# Fitting a nanobody to a helical patch on ClpS

How can a binder cover exposed hydrocarbon side chains while accommodating the charged and polar groups around them? That is the problem posed by this mostly helical site on the target, a ClpS core domain-containing adaptor protein from Planctomycetota. All structures and binding outcomes here are computed, and none has been tested experimentally.

Target sequence: MSQTIELPTETPARPSQAMPQWAVRLHNDNKNDMVFVVTALVQLVRLPAKDATERTLEAHNHGSAIIFQTHREHAELIQDQLQSKGLSATIEKN

Starting nanobody: QVQLVESGGGLVQAGGSLRLSCAASGSISDADIIGWYRQAPGKQRELVAAIFYNGSTNYADSVKGRFTLSRDNAKNTVYLQMNSLKPEDTAVYYCNVVPSPQYWGQGTQVTVSS

This is the structural model for those sequences.
């Protein structure tokens, strides 16, 4: 009598999830002064000024830019902080 | 930070014009935003105009339509053309990087008499 008790062999979470990352995306809104945007990225996200300038120009020229990548809870905090200053920001899983 | 030196200030009647110069001692990089700040006695220093490497500009509301920034990359110089000057434009004017200036020069005094 064959006992065909086969347990599910599903593998635990993939190794590629060892460091999941979330991206914060800034969207061009045409309402905000680009200098205000650069200042917000430096003060809230702590980007170096050069990076903040490049991301701001990217969002202006191409509609949006990924400005930071981190863990989900931190990405949500950054999104909330940027939104509180009137900026258009979303988060997305990589 | 690029080193920047201001010049071109002076005494002018209300309604007059001045052109300020901001000369860089090294190349202004594509990521640099160059701005003009001003500080009147007893007031905080404020940004009045800024120019990005692609030529885009931003102006404080108090100077829009009267002040014009331009950039001459061959001379490593940014110019602030100030027209229709008012007594409230009287201040020491400084140029610097935006948004996080670390060092300030002597500035150039602009005095607008009524």
């Amino acid at each position: 009598m064959s006992q065909t008790i086969e347990l599910p062999t599903e593998t635990p979470a993939r190794p590629s999830q060892a460091m999941p990352q979330w991206a914060v995306r800034l969207h061009n809104d045409n309402k905000n002064d680009m200098v205000f945007v650069v200042t917000a990225l430096v003060q809230l996200v702590r980007l170096p000024a050069k990076d903040a300038t490049e991301r701001t120009l990217e969002a202006h020229n191409h509609g949006s830019a990924i400005i930071f990548q981190t863990h989900r809870e931190h990405a949500e905090l950054i999104q909330d902080q940027l939104q509180s200053k009137g900026l258009s920001a979303t988060i997305e899983k990589n | 930070q690029v080193q920047l030196v201001e010049s071109g200030g002076g005494l002018v009647q209300a309604g007059g014009s001045l052109r300020l110069s901001c000369a860089a001692s090294g190349s202004i990089s594509d990521a640099d935003i160059i701005g003009w700040y001003r500080q009147a006695p007893g007031k905080q220093r404020e940004l009045v105009a800024a120019i990005f490497y692609n030529g885009s500009t931003n102006y404080a509301d108090s100077v829009k339509g009267r002040f014009t920034l331009s950039r001459d990359n061959a001379k490593n110089t940014v110019y602030l053309q100030m027209n229709s000057l008012k007594p409230e434009d009287t201040a020491v004017y400084y140029c610097n990087v935006v948004p996080s200036p670390q060092y300030w020069g002597q500035g150039t005094q602009v005095t607008v008499s009524s």

Numbering runs sequentially along each chain, not by an antibody scheme. The starting nanobody is the first running best.

## Step 1

Problem: Does swapping the binder's asparagine 54 to leucine and asparagine 58 to lysine make the association less stable?

Solution: Yes, the predicted association is far less stable, so the running best stands. In CDR2, Asn54 grazes target Leu57, and Asn58 rests on target Asp33 and Val35. The variant has no reliable modeled placement, and neither swap can be singled out.

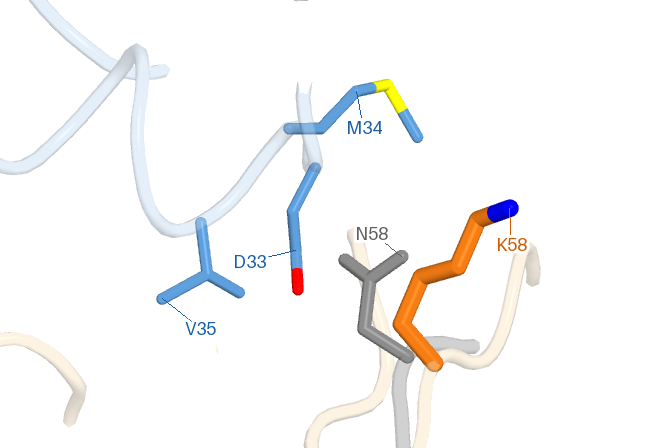
Asparagine 58 to lysine, overlaid on the earlier pose near target Asp33, Met34 and Val35, with the old side chain gray, the new one orange and target residues blue. Only one of the repeated predictions is pictured each time, with dashes for its possible hydrogen bonds; the discussion ignores those that don't recur across predictions.

## Step 2

Problem: What is the expected binding outcome of changing the binder's proline 99 to histidine?

Solution: Probably diminished binding, and the swap is dropped. Pro99 in CDR3 lies against target Val38, Thr39 and Val42. The histidine variant finds no dependable pose. A compact, rigid ring may suit this largely nonpolar surface better than a bigger, polar one.

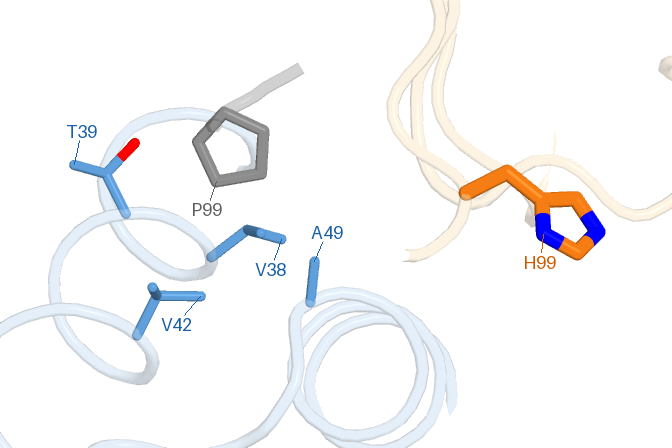
Proline 99 to histidine, overlaid on the earlier pose beside target Val38, Thr39 and Val42.

## Step 3

Problem: Does the binder lose affinity when phenylalanine 52 becomes tryptophan?

Solution: Yes, predicted affinity falls sharply, so Phe52 stays. This CDR2 ring nestles among target Met34, Val35, Thr53 and Leu57. With tryptophan the binding pose becomes uncertain, perhaps because the double ring is too large for the space.

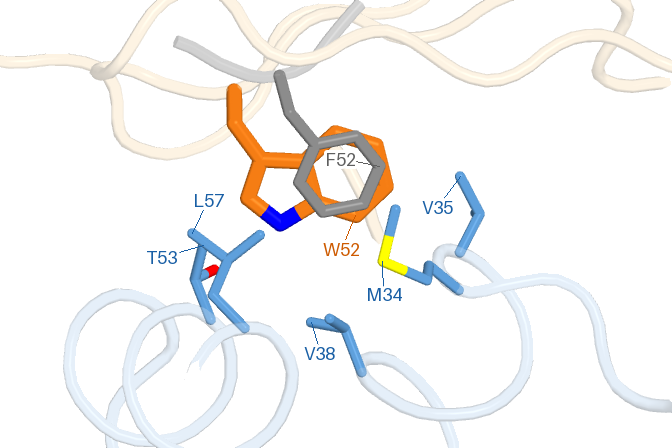
Phenylalanine 52 to tryptophan, with target Met34, Val35, Thr53 and Leu57.

## Step 4

Problem: Do the binder swaps isoleucine 33 to leucine, valine 98 to phenylalanine and proline 99 to leucine destabilize the complex?

Solution: Yes, the complex is predicted to be less stable, and all three are discarded. Ile33 in CDR1 contacts target Val38, while in CDR3 Val98 brushes Val35 and Pro99 covers Val38, Thr39 and Val42. No convincing arrangement emerges for the variant. Every replacement is hydrophobic, which suggests that shape matters too.

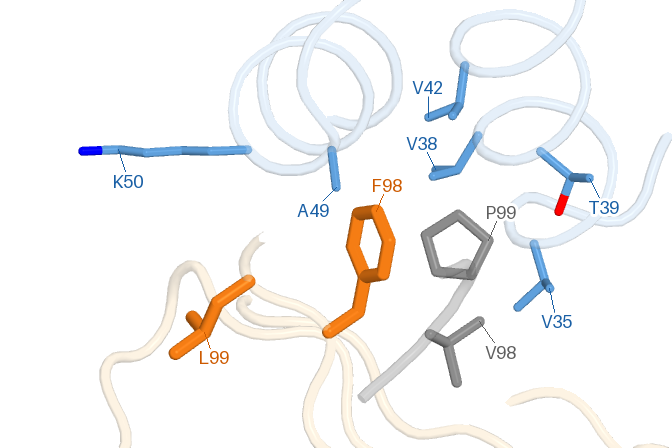
Proline 99 to leucine and valine 98 to phenylalanine, overlaid on the earlier pose near target Val35, Val38, Thr39 and Val42.

## Step 5

Problem: What binding outcome is expected from the binder swaps alanine 31 to proline and asparagine 54 to glutamate?

Solution: Probably improved binding, and this becomes the running best. Ala31 in CDR1 has no lasting contact, whereas Pro31 meets target Lys50 and Glu54. The binder's new Glu54 settles against target Leu57, which asparagine only grazes, although binder Asn58 leaves target Asp33. The added packing may explain the gain, but either swap could be responsible.

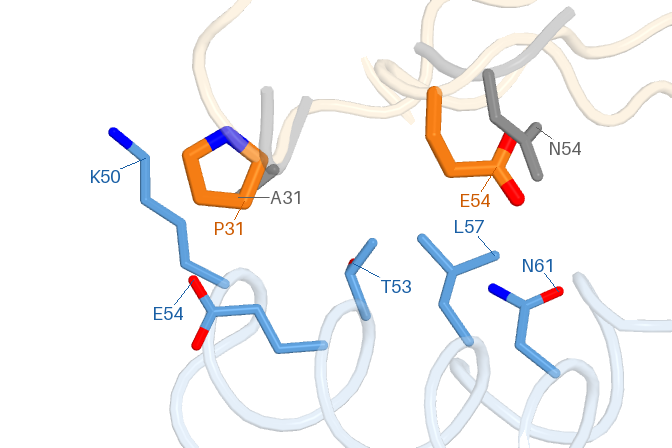
Alanine 31 to proline and asparagine 54 to glutamate, with target Lys50, Glu54 and Leu57.

## Step 6

Problem: Does the binder lose affinity with glutamate 54 to asparagine, serine 56 to glutamate and asparagine 58 to glutamate, all in CDR2?

Solution: No, it gains predicted affinity and becomes the running best. The restored Asn54 keeps the contact with target Leu57. Ser56 only skims target Met34, while Glu56 also reaches lightly toward Leu57, His60 and Asn61. Binder Pro31 lets go of target Glu54, and Phe52 of Val38.

Where Asn58 leans on target Val35, Glu58 lies against Asp33 and Met34 and hydrogen-bonds to the backbone of Met34 and Val35. These residues begin a helix, where free backbone NH groups tend to welcome a carboxylate. That may offset the nearby like charge of Asp33, though no single swap can take the credit.

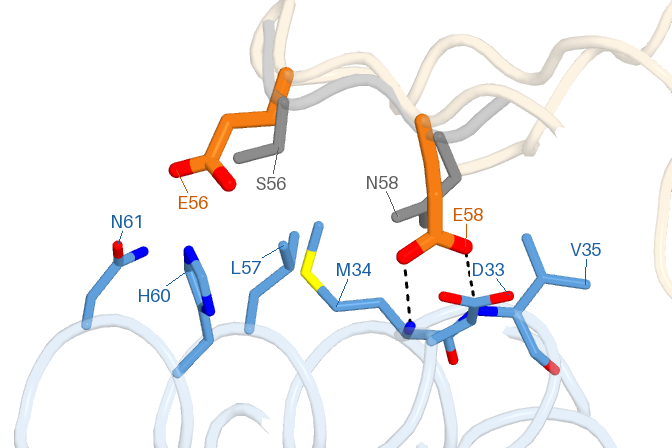
Asparagine 58 to glutamate and serine 56 to glutamate, with target Asp33, Met34, Val35 and Asn61.

## Step 7

Problem: Does swapping the binder's proline 31 to isoleucine make the association less stable?

Solution: No, the modeled association becomes more stable, giving a new running best. Pro31 touches target Lys50, but Ile31 has no persistent partner, so its contacts do not explain the gain. Removing proline's backbone constraint might let CDR1 settle differently.

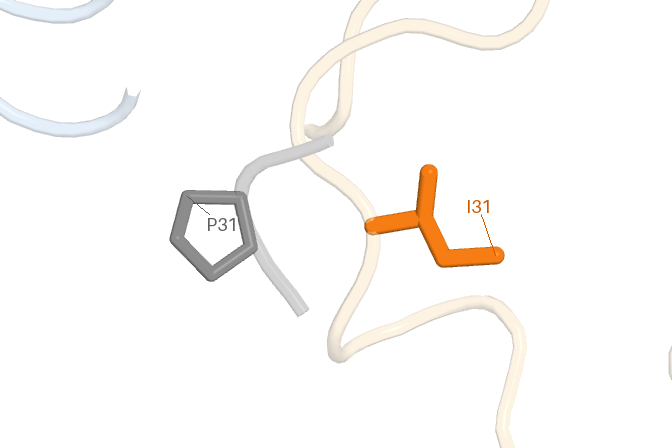
Proline 31 to isoleucine, with the old binder overlaid on the new pose and no target residue near enough to draw.

## Step 8

Problem: What is the expected outcome of the binder swaps aspartate 32 to asparagine and alanine 50 to tyrosine?

Solution: Probably much weaker binding, and neither is kept. Asp32 in CDR1 rests on target Lys50 and Thr53, which Asn32 only skims. In CDR2, Ala50 just reaches target Val35, whereas Tyr50 presses on Asp33 and Val35 and hydrogen-bonds to Asp33 and the Met34 backbone.

Binder Glu56 gains contact with target Leu57, but Ile33 loses Val38, Phe52 loses Val35 and Asn54 loses Leu57. The new hydrogen bonds apparently fail to repay the disturbed packing.

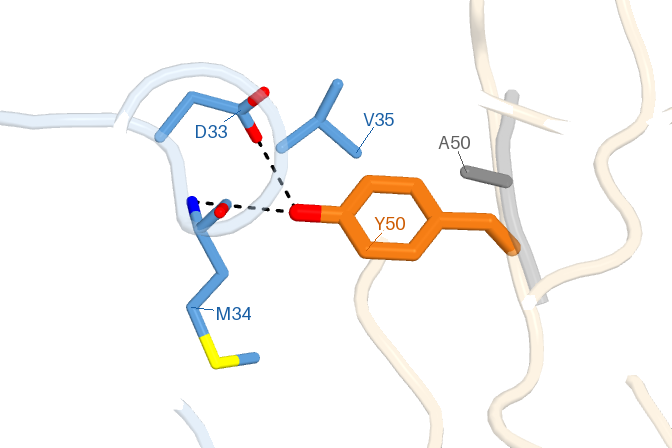
Alanine 50 to tyrosine, with target Asp33, Met34 and Val35.

## Step 9

Problem: Does the binder lose affinity when isoleucine 33 becomes valine?

Solution: Yes, some predicted affinity is lost, so Ile33 remains. Isoleucine fits against target Val38 and Thr53, while valine makes only glancing contact with Val35 and Thr53. One carbon shorter, it seems unable to span the gap.

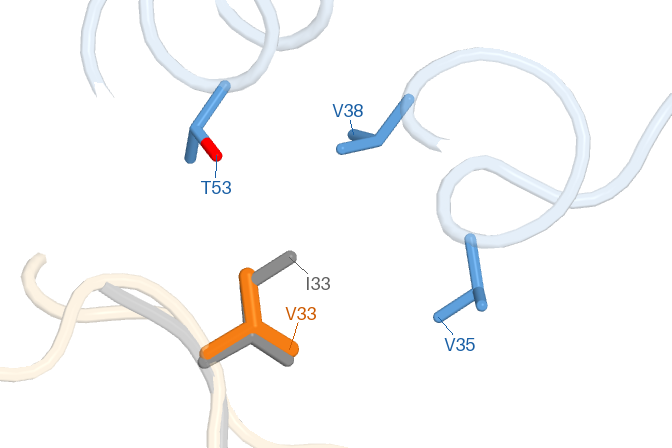
Isoleucine 33 to valine, with target Val35, Val38 and Thr53.

## Step 10

Problem: Do the binder swaps aspartate 32 to histidine, glutamate 56 to serine and glutamate 58 to asparagine destabilize the complex?

Solution: Yes, computed stability drops steeply, and the running best is unchanged. His32 preserves the contacts with target Lys50 and Thr53. In the running best, Glu56 hydrogen-bonds to target Asn61, but Ser56 merely brushes Met34. Asn58 touches target Asp33 and Val35 without glutamate's backbone hydrogen bonds, and binder Val98 loses Val35. The missing bonds are plausible causes, but three acids vanish together.

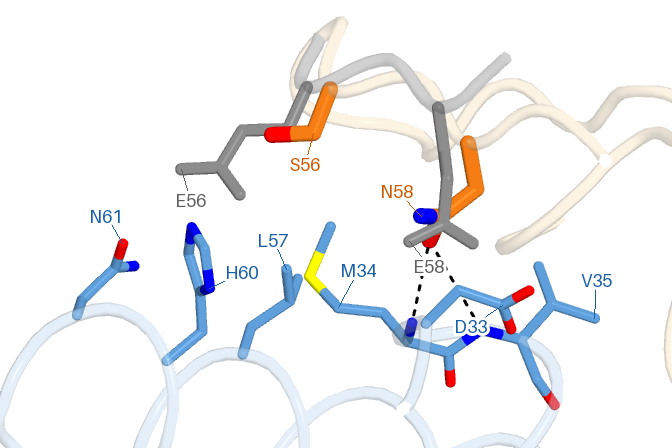
Glutamate 58 to asparagine and glutamate 56 to serine, with target Asp33, Met34, Val35 and Asn61.

## Step 11

Problem: What binding outcome is expected from the binder swaps aspartate 32 to leucine and glutamate 58 to lysine?

Solution: Probably greatly diminished binding, so both are set aside. Leu32 adds target Ala49 to its Lys50 and Thr53 contacts. Lys58 gives up the backbone bonds, lying against target Met34 and His60 and hydrogen-bonding to Asn61.

The whole binder shifts. Framework Tyr37 and Leu47 pick up target Val35 and Asp33 respectively, while Leu47 and Phe52 lose Val35 and Ile33 loses Val38. The new placement appears to cover the hydrophobic patch less well.

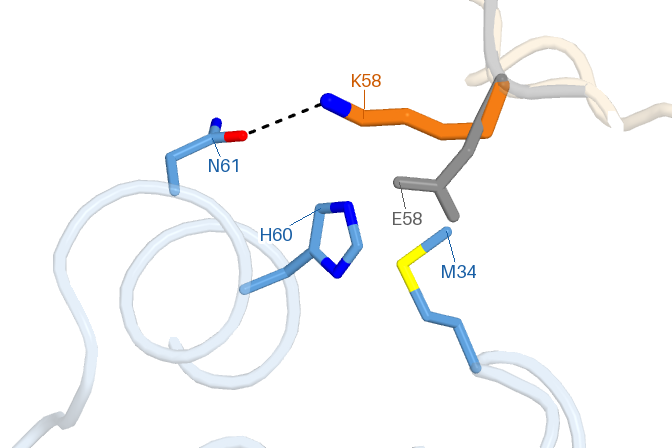
Glutamate 58 to lysine, with the old binder overlaid on the new pose, near target Met34, His60 and Asn61.

## Step 12

Problem: Does the binder lose affinity with aspartate 32 to asparagine and isoleucine 33 to leucine?

Solution: Yes, the predicted loss is large, and the pair is dropped. Asn32 still meets target Lys50 and Thr53, but without a charge to complement the lysine. Leu33 keeps target Val38 and loses Thr53. In CDR3, Val98 comes off target Val35 and Pro99 off Thr39. Either the lost charge or the altered branching could be responsible.

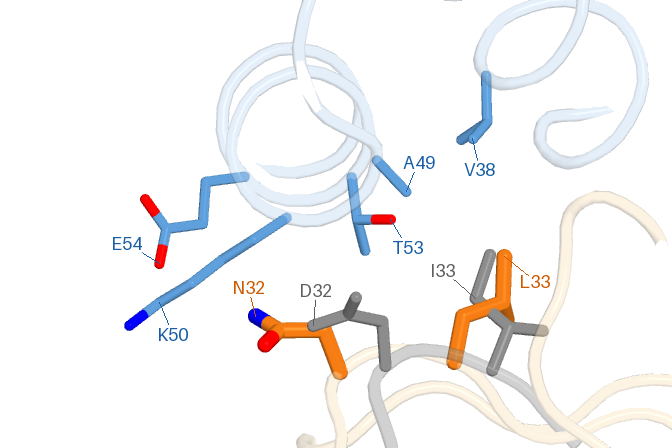
Aspartate 32 to asparagine and isoleucine 33 to leucine, with target Val38, Lys50 and Thr53.

## Step 13

Problem: Does swapping the binder's asparagine 54 to tyrosine make the association less stable?

Solution: Yes, it is predicted to be much less stable, so Asn54 stays. Both side chains contact target Leu57, but with tyrosine present, binder Phe52 loses Leu57 and Val98 loses Val35. The bulky ring may push other residues out of place.

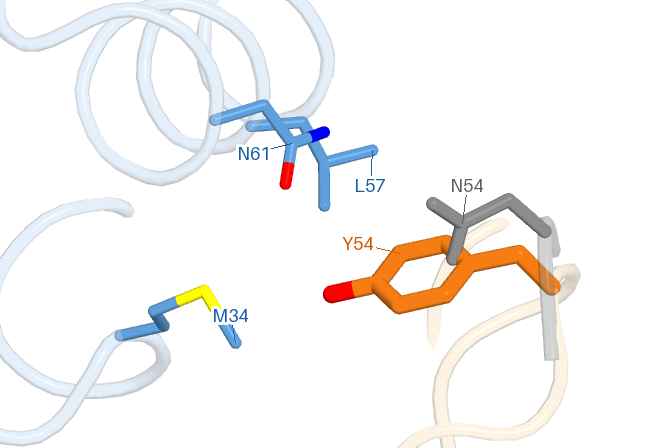
Asparagine 54 to tyrosine, with target Met34, Leu57 and Asn61.

## Step 14

Problem: What is the expected outcome of the binder swaps glutamate 56 to serine and glutamate 58 to asparagine?

Solution: Probably far weaker binding, and both glutamates are retained. Ser56 loses the hydrogen bond to target Asn61 and only grazes Leu57. Binder Asn54 loses Leu57, while Phe52 gains Val38.

This time Asn58 keeps the bonds to the target's Met34 and Val35 backbone, so their presence alone is not enough. The Asn61 bond or the negative charges may be what counts. The pair also produces a large predicted loss without step 10's histidine.

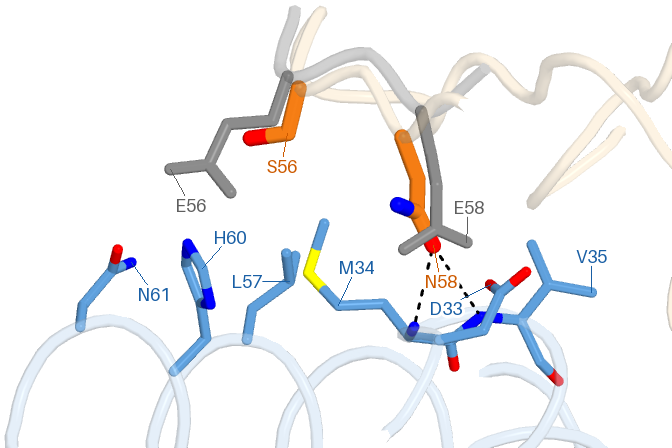
Glutamate 58 to asparagine and glutamate 56 to serine, with target Met34, Val35, Leu57 and Asn61.

## Step 15

Problem: Does the binder lose affinity when phenylalanine 52 becomes glutamine?

Solution: Yes, expected affinity falls heavily, and the swap is discarded. The variant has no trustworthy pose. A flexible polar amide is presumably a poor substitute for the ring among target Met34, Val35, Thr53 and Leu57. Together with step 3, this suggests that both size and hydrophobicity matter.

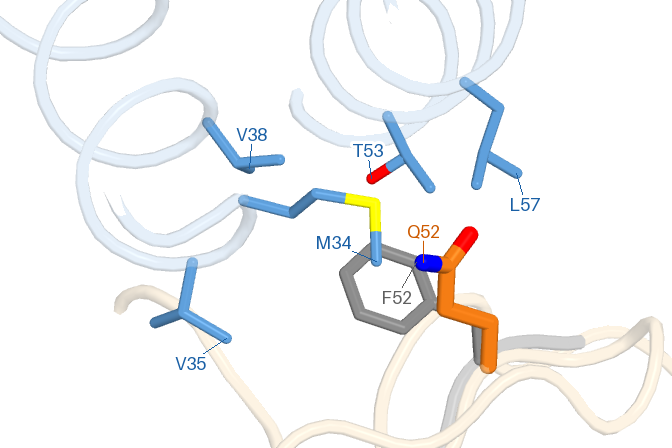
Phenylalanine 52 to glutamine, overlaid on the earlier pose among target Met34, Val35, Thr53 and Leu57.

## Step 16

Problem: Does swapping the binder's glutamate 58 to lysine destabilize the complex?

Solution: Yes, modeled stability falls greatly, leaving the running best in place. Lysine might seem a natural partner for target Asp33, yet the variant finds no well-defined placement. Unlike glutamate or asparagine, its side chain cannot accept hydrogen bonds from the Met34 and Val35 backbone, which may matter more than the neighboring charge.

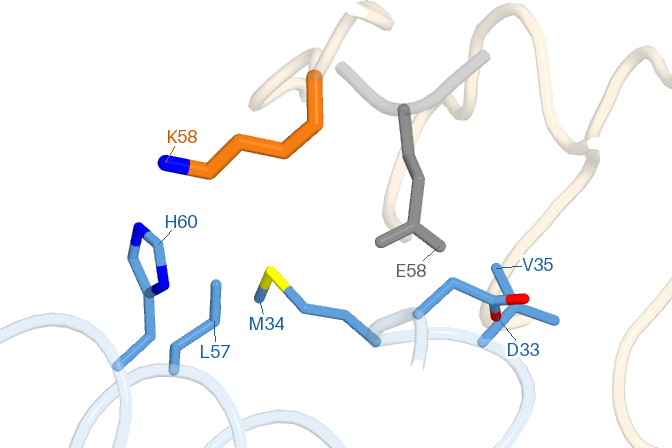
Glutamate 58 to lysine, with target Asp33, Met34 and Val35.

## What this target wants

The best design comes from step 7 and is predicted to bind far better than the start, with a confidently modeled interface. Its net swaps are alanine 31 to isoleucine, serine 56 to glutamate and asparagine 58 to glutamate.

Final nanobody: QVQLVESGGGLVQAGGSLRLSCAASGSISDIDIIGWYRQAPGKQRELVAAIFYNGETEYADSVKGRFTLSRDNAKNTVYLQMNSLKPEDTAVYYCNVVPSPQYWGQGTQVTVSS

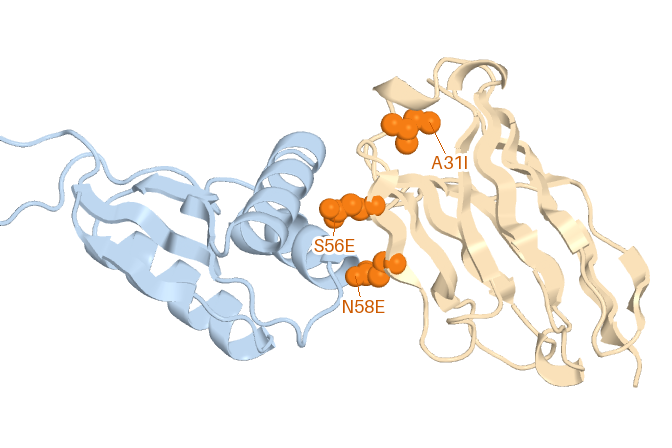
The final complex, with the target pale blue, the binder pale orange and side chains that differ from the start as orange spheres.

The predictions favor a closely fitted hydrophobic center. Binder Phe52 covers target Met34, Val35, Thr53 and Leu57, Ile33 spans Val38 and Thr53, and the compact Pro99 meets Val38 and Thr39. Binder Leu47 and Val98 add contact with target Val35, and Tyr53 with Thr53, Glu54 and Leu57, though none of these three is tested alone.

Around that center, the predictions favor binder Glu58 at the target's Met34 and Val35 backbone, paired with Glu56 bonding to Asn61, and a modest side chain such as Asn54 against Leu57. Binder Asp32 beside target Lys50 looks worth keeping, although it is only ever changed alongside other residues. At binder position 31, isoleucine is preferred to proline despite having no steady contact.

The predictions argue against enlarging Phe52 or making it polar, shortening Ile33, placing histidine at 99 or tyrosine at 54, and putting lysine at 58 merely because target Asp33 is near.